# A nanobody against a GYD domain-containing protein

The binder covers one face of a helix on its target, a GYD domain-containing protein, together with the loop and strand that follow. The helix presents charged and polar side chains, while the strand offers backbone for hydrogen bonding.

Target sequence: MATYLIFTRLGPDSFKDPAEFRQLADRVSEEIRKRCPGVTWKDSYVTLGRYDIVDVVEANDQAEVERAAMIIRALARATTETMVATPWKEFLQRLG

Starting nanobody sequence: EVQVVESGGGLVQPGGSLRLSCAASGFTSDYIIDAMAWYRQAPGNQHERVAIINNEGRTDYRDSVKGRFTISRDNAKNTGYLQMNSLKSEDTAVYYCATGIVERGSSNPGRSYWGQGTQVTVSS

Here is the predicted structure of the unmutated complex.
């Protein structure tokens, strides 16, 4: 089981008003649940700055994370940057 | 607490068949299983998805198992099945079931629950 961070930047075409965003988020969430049952969504954050959303996910199969990111890109008309992450304590244990 | 338990693995000759079961339990009727999928991992390899079935009955398969494996689910029993026919030595792996169990009306993808795996060995 590995941890990934999915950084999402919404584009000008992602939605036109705040009401559309909730419906969009629901659609994206539903599609991920139906197509990516191997991914656990641990946390999601709305952020300020370069990215608009950061999702913390876990999966045993990297392809599941790739599929989830492509769903976000396709449905939200957004860009994503995904990176693998290691919990700090776990990283330190591997050094010792 | 939510539990996912695989069963039905074993040793079989090439050309043989096995039926795997995936039983999910430990959640209330406020939750549903949106999708069930089977993954396998051979020694030295990453997990690979073999088959998936969603709550509407739509299925998809890895090309290497199409026509040989059939995924199904019994929603009343919260149980999924993988019928594996015409088994080959390359199908030897630990098979894992993963389930997406979510609260009804949830707006986030939720948590994935994995079993501990069941060994399938095809001995040539």
């Amino acid at each position: 089981m590995a941890t990934y961070l999915i950084f999402t930047r919404l584009g000008p075409d992602s939605f036109k008003d705040p009401a559309e965003f909730r419906q969009l988020a629901d659609r994206v969430s539903e599609e991920i649940r139906k197509r990516c049952p191997g991914v656990t969504w641990k946390d999601s954050y709305v952020t300020l700055g370069r990215y608009d959303i950061v999702d913390v996910v876990e999966a045993n199969d990297q392809a599941e994370v790739e599929r989830a990111a492509m769903i976000i890109r396709a449905l939200a008309r957004a860009t994503t940057e995904t990176m693998v992450a290691t919990p700090w304590k776990e990283f330190l244990q591997r050094l010792g | 607490e939510v539990q996912v338990v695989e069963s039905g693995g074993g040793l079989v000759q090439p050309g043989g068949s096995l039926r795997l079961s995936c039983a999910a339990s430990g959640f209330t009727s406020d939750y549903i299983i949106d999708a069930m999928a089977w993954y396998r991992q051979a020694p030295g390899n990453q997990h690979e998805r073999v088959a998936i079935i969603n709550n509407e009955g739509r299925t998809d398969y890895r090309d290497s198992v199409k026509g040989r494996f059939t995924i199904s689910r019994d929603n009343a029993k919260n149980t999924g099945y993988l019928q594996m026919n015409s088994l080959k030595s390359e199908d030897t792996a630990v098979y894992y079931c993963a389930t997406g169990i979510v609260e009804r009306g949830s707006s986030n993808p939720g948590r994935s629950y994995w079993g501990q795996g069941t060994q399938v060995t095809v001995s040539s």

Numbering is sequential along each chain and follows no antibody scheme. All structures and outcomes here are predicted, and none rests on measurement. Each trial starts from the best design so far and is compared with it.

## CDR1, CDR2 and the charged end of the helix

Problem: Does D34→K in CDR1 improve complementarity with the target?

Solution: Yes, predicted binding improves. The aspartate forms a salt bridge with target R33. Lysine still rests against R33 but pairs with target E30, suggesting that a long, positive side chain suits this spot. The replacement is kept.

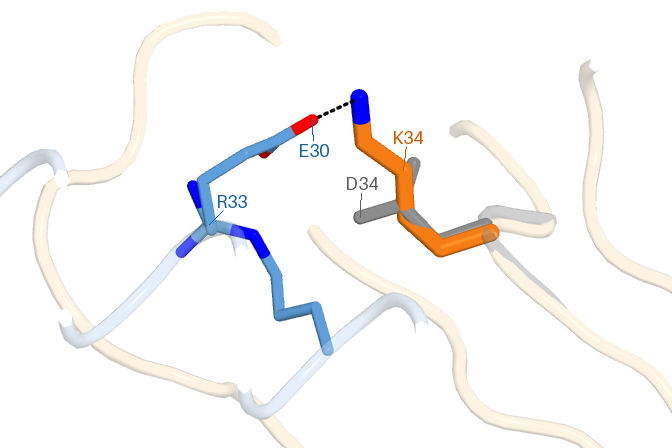
D34→K beside target E30 and R33, with the old side chain gray, the new one orange and target residues blue. Here and below, any dashes link polar atoms that lie close in one sampled model; the discussion ignores those that don't recur across predictions.

Problem: With A35→K and A37→Y in CDR1, would the binder hold the target more firmly?

Solution: No, its predicted hold is far weaker. Binder A35 lies against target K34 and P37, and binder A37 just grazes P37. The variant cannot be placed reliably. Crowding is plausible, though neither replacement can be blamed individually.

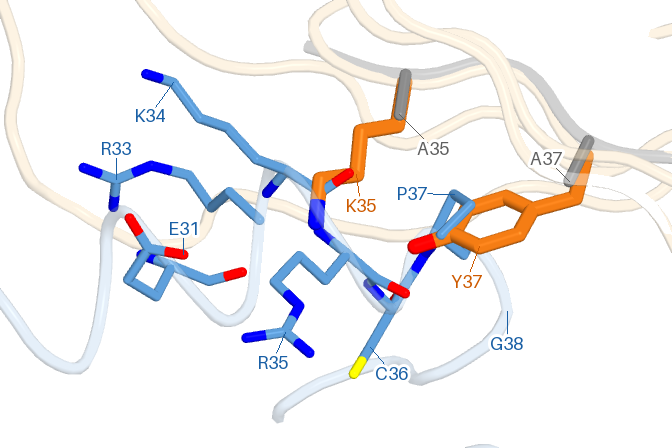
A35→K and A37→Y overlaid on the earlier pose, near target K34, R35 and P37.

Problem: Which binds more tightly, the E56→Y variant in CDR2 or the best design so far?

Solution: The best design so far, by a wide predicted margin. The glutamate forms a salt bridge with target K34, which neutral tyrosine cannot do. That loss may explain why no dependable binding arrangement emerges.

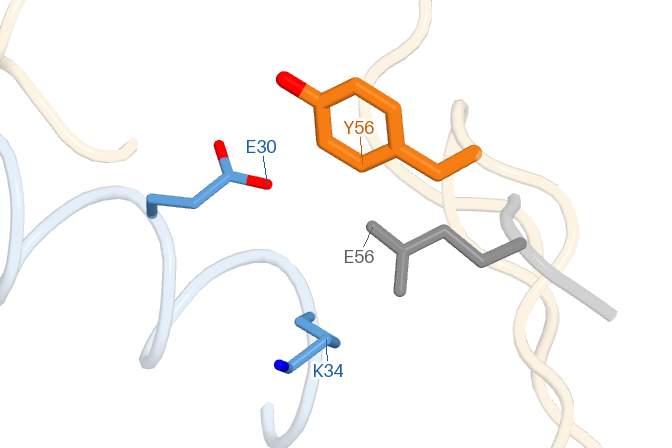
E56→Y with target E30 and K34.

## CDR3 and CDR2 along the helix and loop

Problem: Does V102→Q in CDR3 weaken the interaction?

Solution: No, the modelled interaction tightens. Like valine, glutamine leans on target R33, but it also hydrogen-bonds to target S29, a plausible advantage on this polar surface. Nearby, binder N108 gains contact with target W41, and CDR3's backbone hydrogen bonds rearrange. Q102 carries forward.

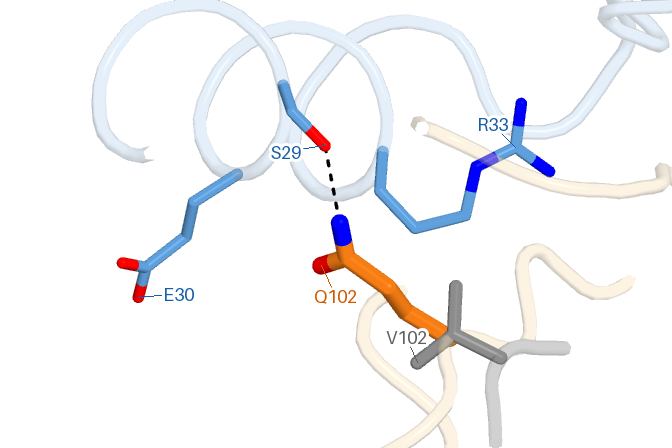
V102→Q with target S29, E30 and R33.

Problem: How is binding affected by I52→Y in CDR2 together with S112→M in CDR3?

Solution: Positively, in the prediction. The binder shifts, and position 52 trades target R35 and P37 for E30 and K34. Methionine gives up serine's hydrogen bonds to target P37 and T40 and settles against the nonpolar P37 ring. Binder K34 loses its salt bridge to target E30, which gains a hydrogen bond from binder N54. Both replacements are kept, though this trial cannot separate their effects.

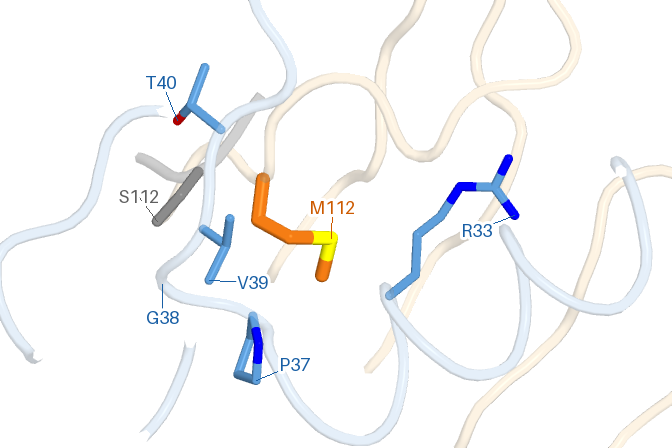
S112→M with target P37, G38, V39 and T40.

Problem: Should Y52→A in CDR2 with N108→D in CDR3 leave binding intact, or change it?

Solution: Expect a large change for the worse. Alanine removes the ring covering target E30 and K34, while aspartate puts a charge where asparagine meets target W41. Either could be responsible, and the variant's placement is uncertain.

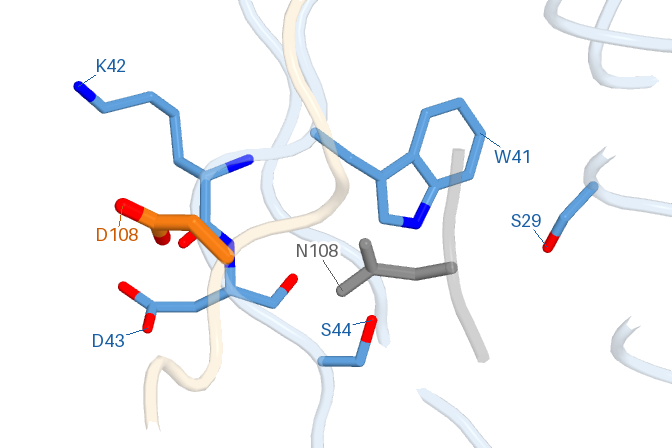
N108→D overlaid on the earlier pose, near target S29, W41 and D43.

Problem: Does Y52→P improve the fit to the target?

Solution: No, predicted binding worsens greatly, and no trustworthy complex emerges. Proline removes tyrosine's broad surface beside target E30 and K34, and its constrained backbone may distort CDR2.

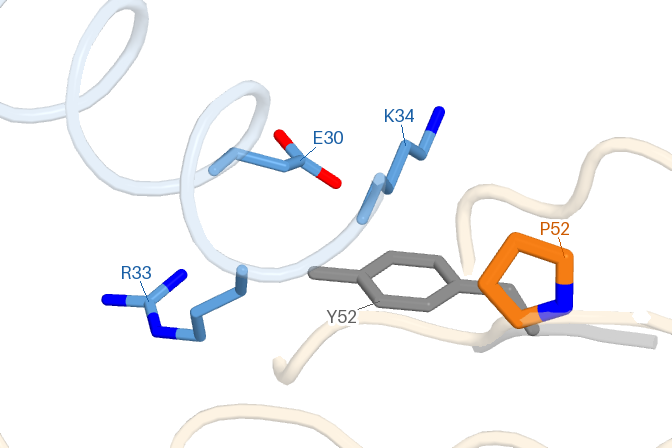
Y52→P overlaid on the earlier pose, near target E30, R33 and K34.

## CDR3 between helix and strand, with CDR2 alongside

Problem: Would the binder hold on more firmly with Y52→D and P109→E?

Solution: No, far less firmly, by prediction. Binder P109, in CDR3, nestles among target S29, I32 and W41. Glutamate might bury a charge in that largely nonpolar niche, while aspartate at 52 might repel target E30. Without a reliable structure, both explanations remain tentative.

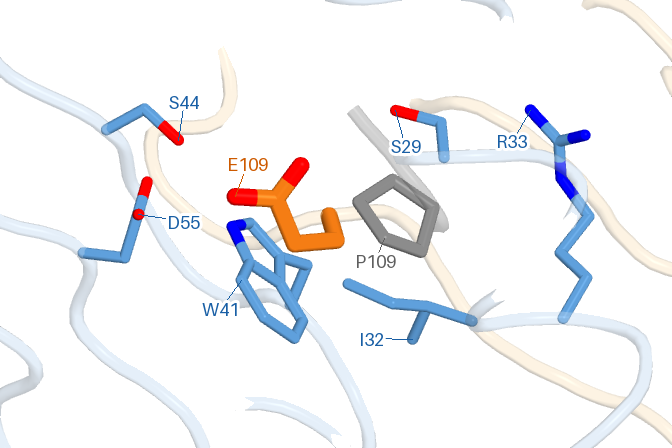
P109→E overlaid on the earlier pose, near target S29, I32 and W41.

Problem: Compare the P109→Y variant with the best design so far: which binds more tightly?

Solution: The best design so far is predicted to bind much more tightly. Tyrosine still touches target S29, I32 and W41, but position 109 loses its backbone hydrogen bond to target R33. Binder S107 and N108 also lose hydrogen bonds to the helix, suggesting that proline holds the loop in shape.

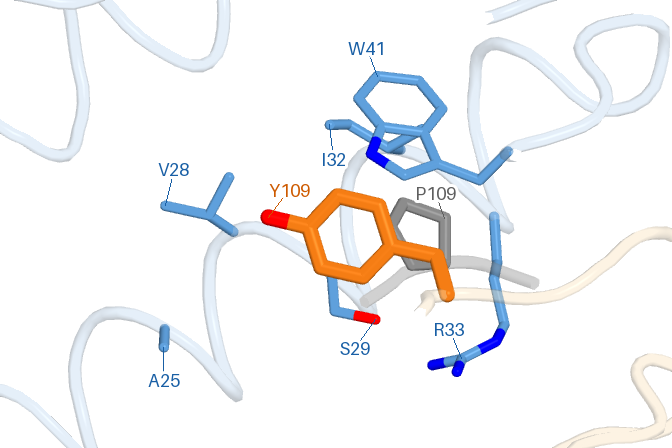
P109→Y with target S29, I32, R33 and W41.

Problem: Do S107→D and N108→S in CDR3 weaken the interaction?

Solution: Yes, the computed interaction weakens. Binder S107 hydrogen-bonds to target R22 and D26, whereas aspartate loses these bonds and brings its negative charge close to D26. Serine at 108 retains asparagine's contacts, so repulsion is a likely cause, although neither replacement is tested alone.

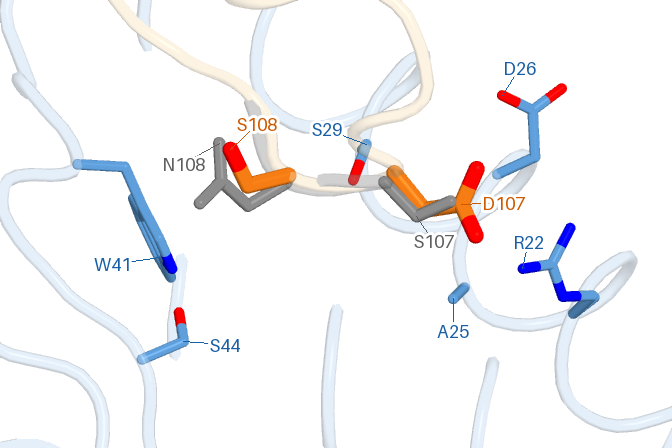
S107→D and N108→S with target R22, D26, S29 and W41.

Problem: How does P109→F affect binding?

Solution: Very negatively, in the model, which finds no convincing placement. Phenylalanine is nonpolar, like proline's target neighbours I32 and W41, so hydrophobicity alone seems insufficient here.

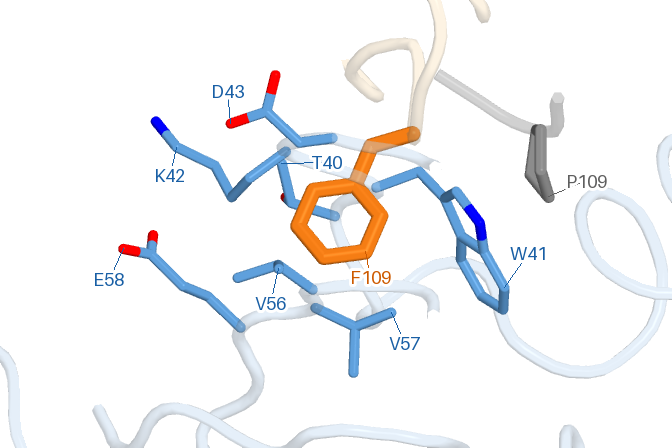
P109→F overlaid on the earlier pose, near target T40, W41 and K42.

Problem: Should I expect N108→G to preserve binding or alter it?

Solution: Expect it to alter binding for the worse. Glycine's backbone hydrogen-bonds to target S29 and R33, but asparagine's contact with target W41 disappears, as does the bond from binder S107 to target D26. Lost packing and a floppier loop may both contribute.

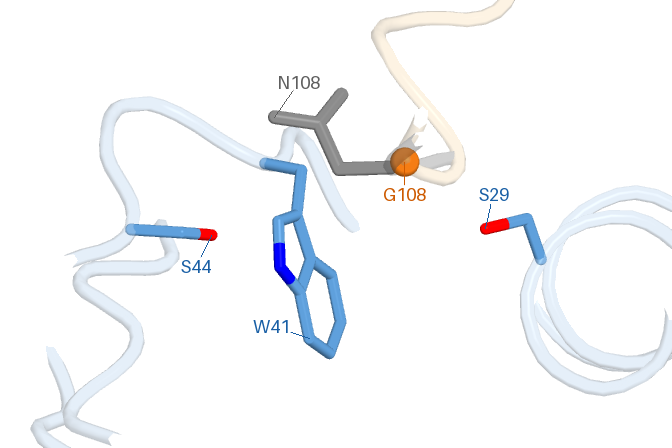
N108→G with target S29, W41 and S44.

Problem: Does P109→W make the interface more complementary?

Solution: No, predicted binding is far poorer, and the binder's position is unresolved. Tryptophan is probably too large for proline's niche beside target I32 and W41, and it lacks proline's backbone restraint.

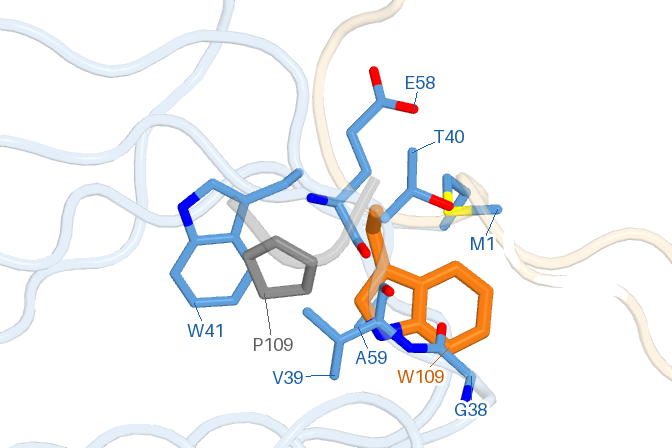
P109→W overlaid on the earlier pose, near target V39, T40 and W41.

Problem: With Y52→I, would the binder grip the target more firmly?

Solution: No, the predicted grip is about as firm as before, and Y52 stays. Isoleucine touches target K34 but not E30, so the latter contact seems dispensable. Because this restores the starting residue at little cost, S112→M probably accounts for the earlier joint gain.

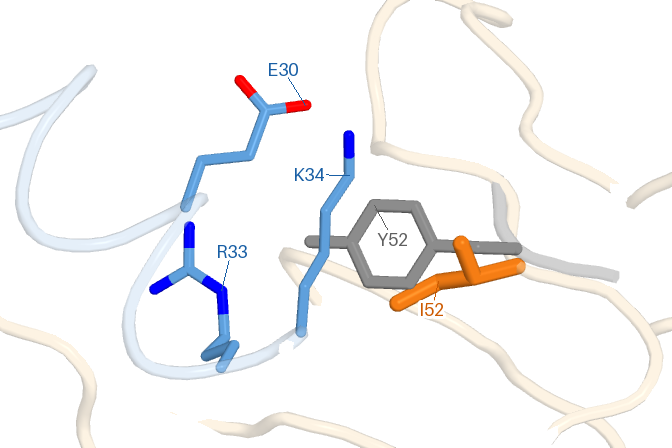
Y52→I with target E30, R33 and K34.

Problem: Between the P109→S variant and the best design so far, which is the tighter binder?

Solution: The best design so far, by a large computed margin. The serine variant has no well-defined binding position. Serine is small, so excess bulk cannot explain every loss at 109. Proline's rigidity and its fit against target S29, I32 and W41 probably both matter.

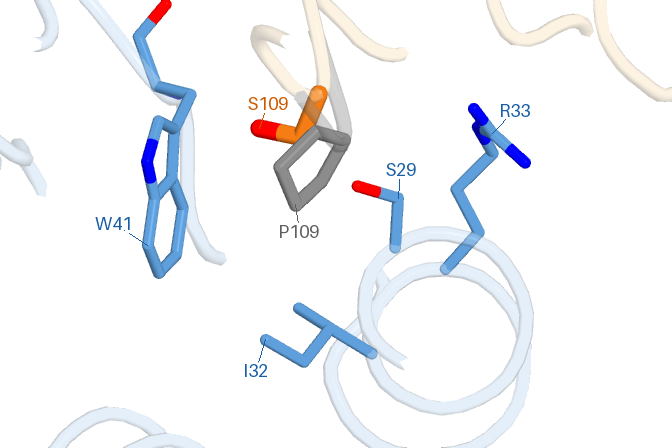
P109→S overlaid on the earlier pose, near target S29, I32, R33 and W41.

## CDR1 against the helix

Problem: Does K34→W in the binder weaken the interaction?

Solution: Yes, the predicted interaction weakens sharply. Both side chains lie against target R33, and binder Y52 even gains a hydrogen bond to target E30. The contacts do not explain this loss.

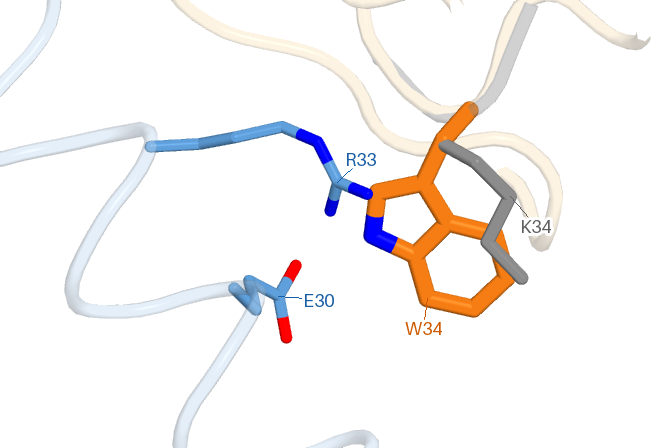
Binder K34→W with target E30 and R33.

## The whole interface

The best design overall carries D34→K, I52→Y, V102→Q and S112→M, and is predicted to bind far better than the starting nanobody.

Final sequence: EVQVVESGGGLVQPGGSLRLSCAASGFTSDYIIKAMAWYRQAPGNQHERVAYINNEGRTDYRDSVKGRFTISRDNAKNTGYLQMNSLKSEDTAVYYCATGIQERGSSNPGRMYWGQGTQVTVSS

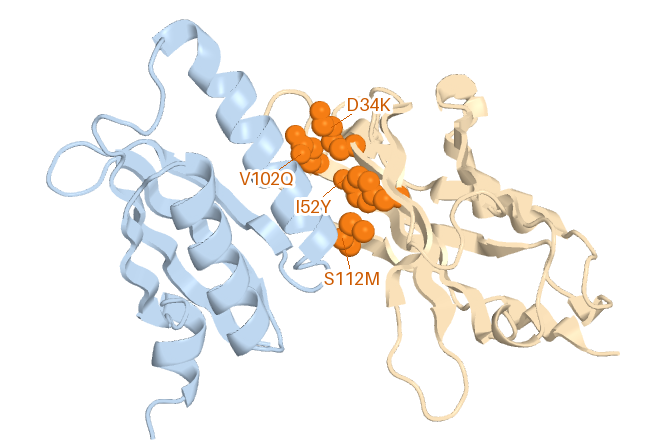
The final complex, with the target pale blue, the binder pale orange and side chains that differ from the start as orange spheres.

The predictions favor a CDR3 that spans the target's helix and strand. Binder P109 fits against target I32 and W41, flanked by binder N108 touching W41 and binder G110 pairing with its backbone. Neutral, polar side chains suit the helix: serine at binder position 107 bonds to target R22 and D26, and glutamine at 102 bonds to target R33 in the final complex. Nonpolar methionine appears to suit binder position 112, over target P37.

Outside CDR3, the predictions prefer lysine at binder position 34 and accept tyrosine or isoleucine at 52. They also prefer glutamate to tyrosine at 56, although the final salt bridges join binder D60 to target K34 and binder R58 to target E30.

In the binder, they argue against replacing P109 and against tryptophan at 34, proline at 52 or glycine at 108. Less certainly, because these come from paired replacements, they disfavor enlarging the alanines at 35 and 37 and placing a negative charge beside target D26.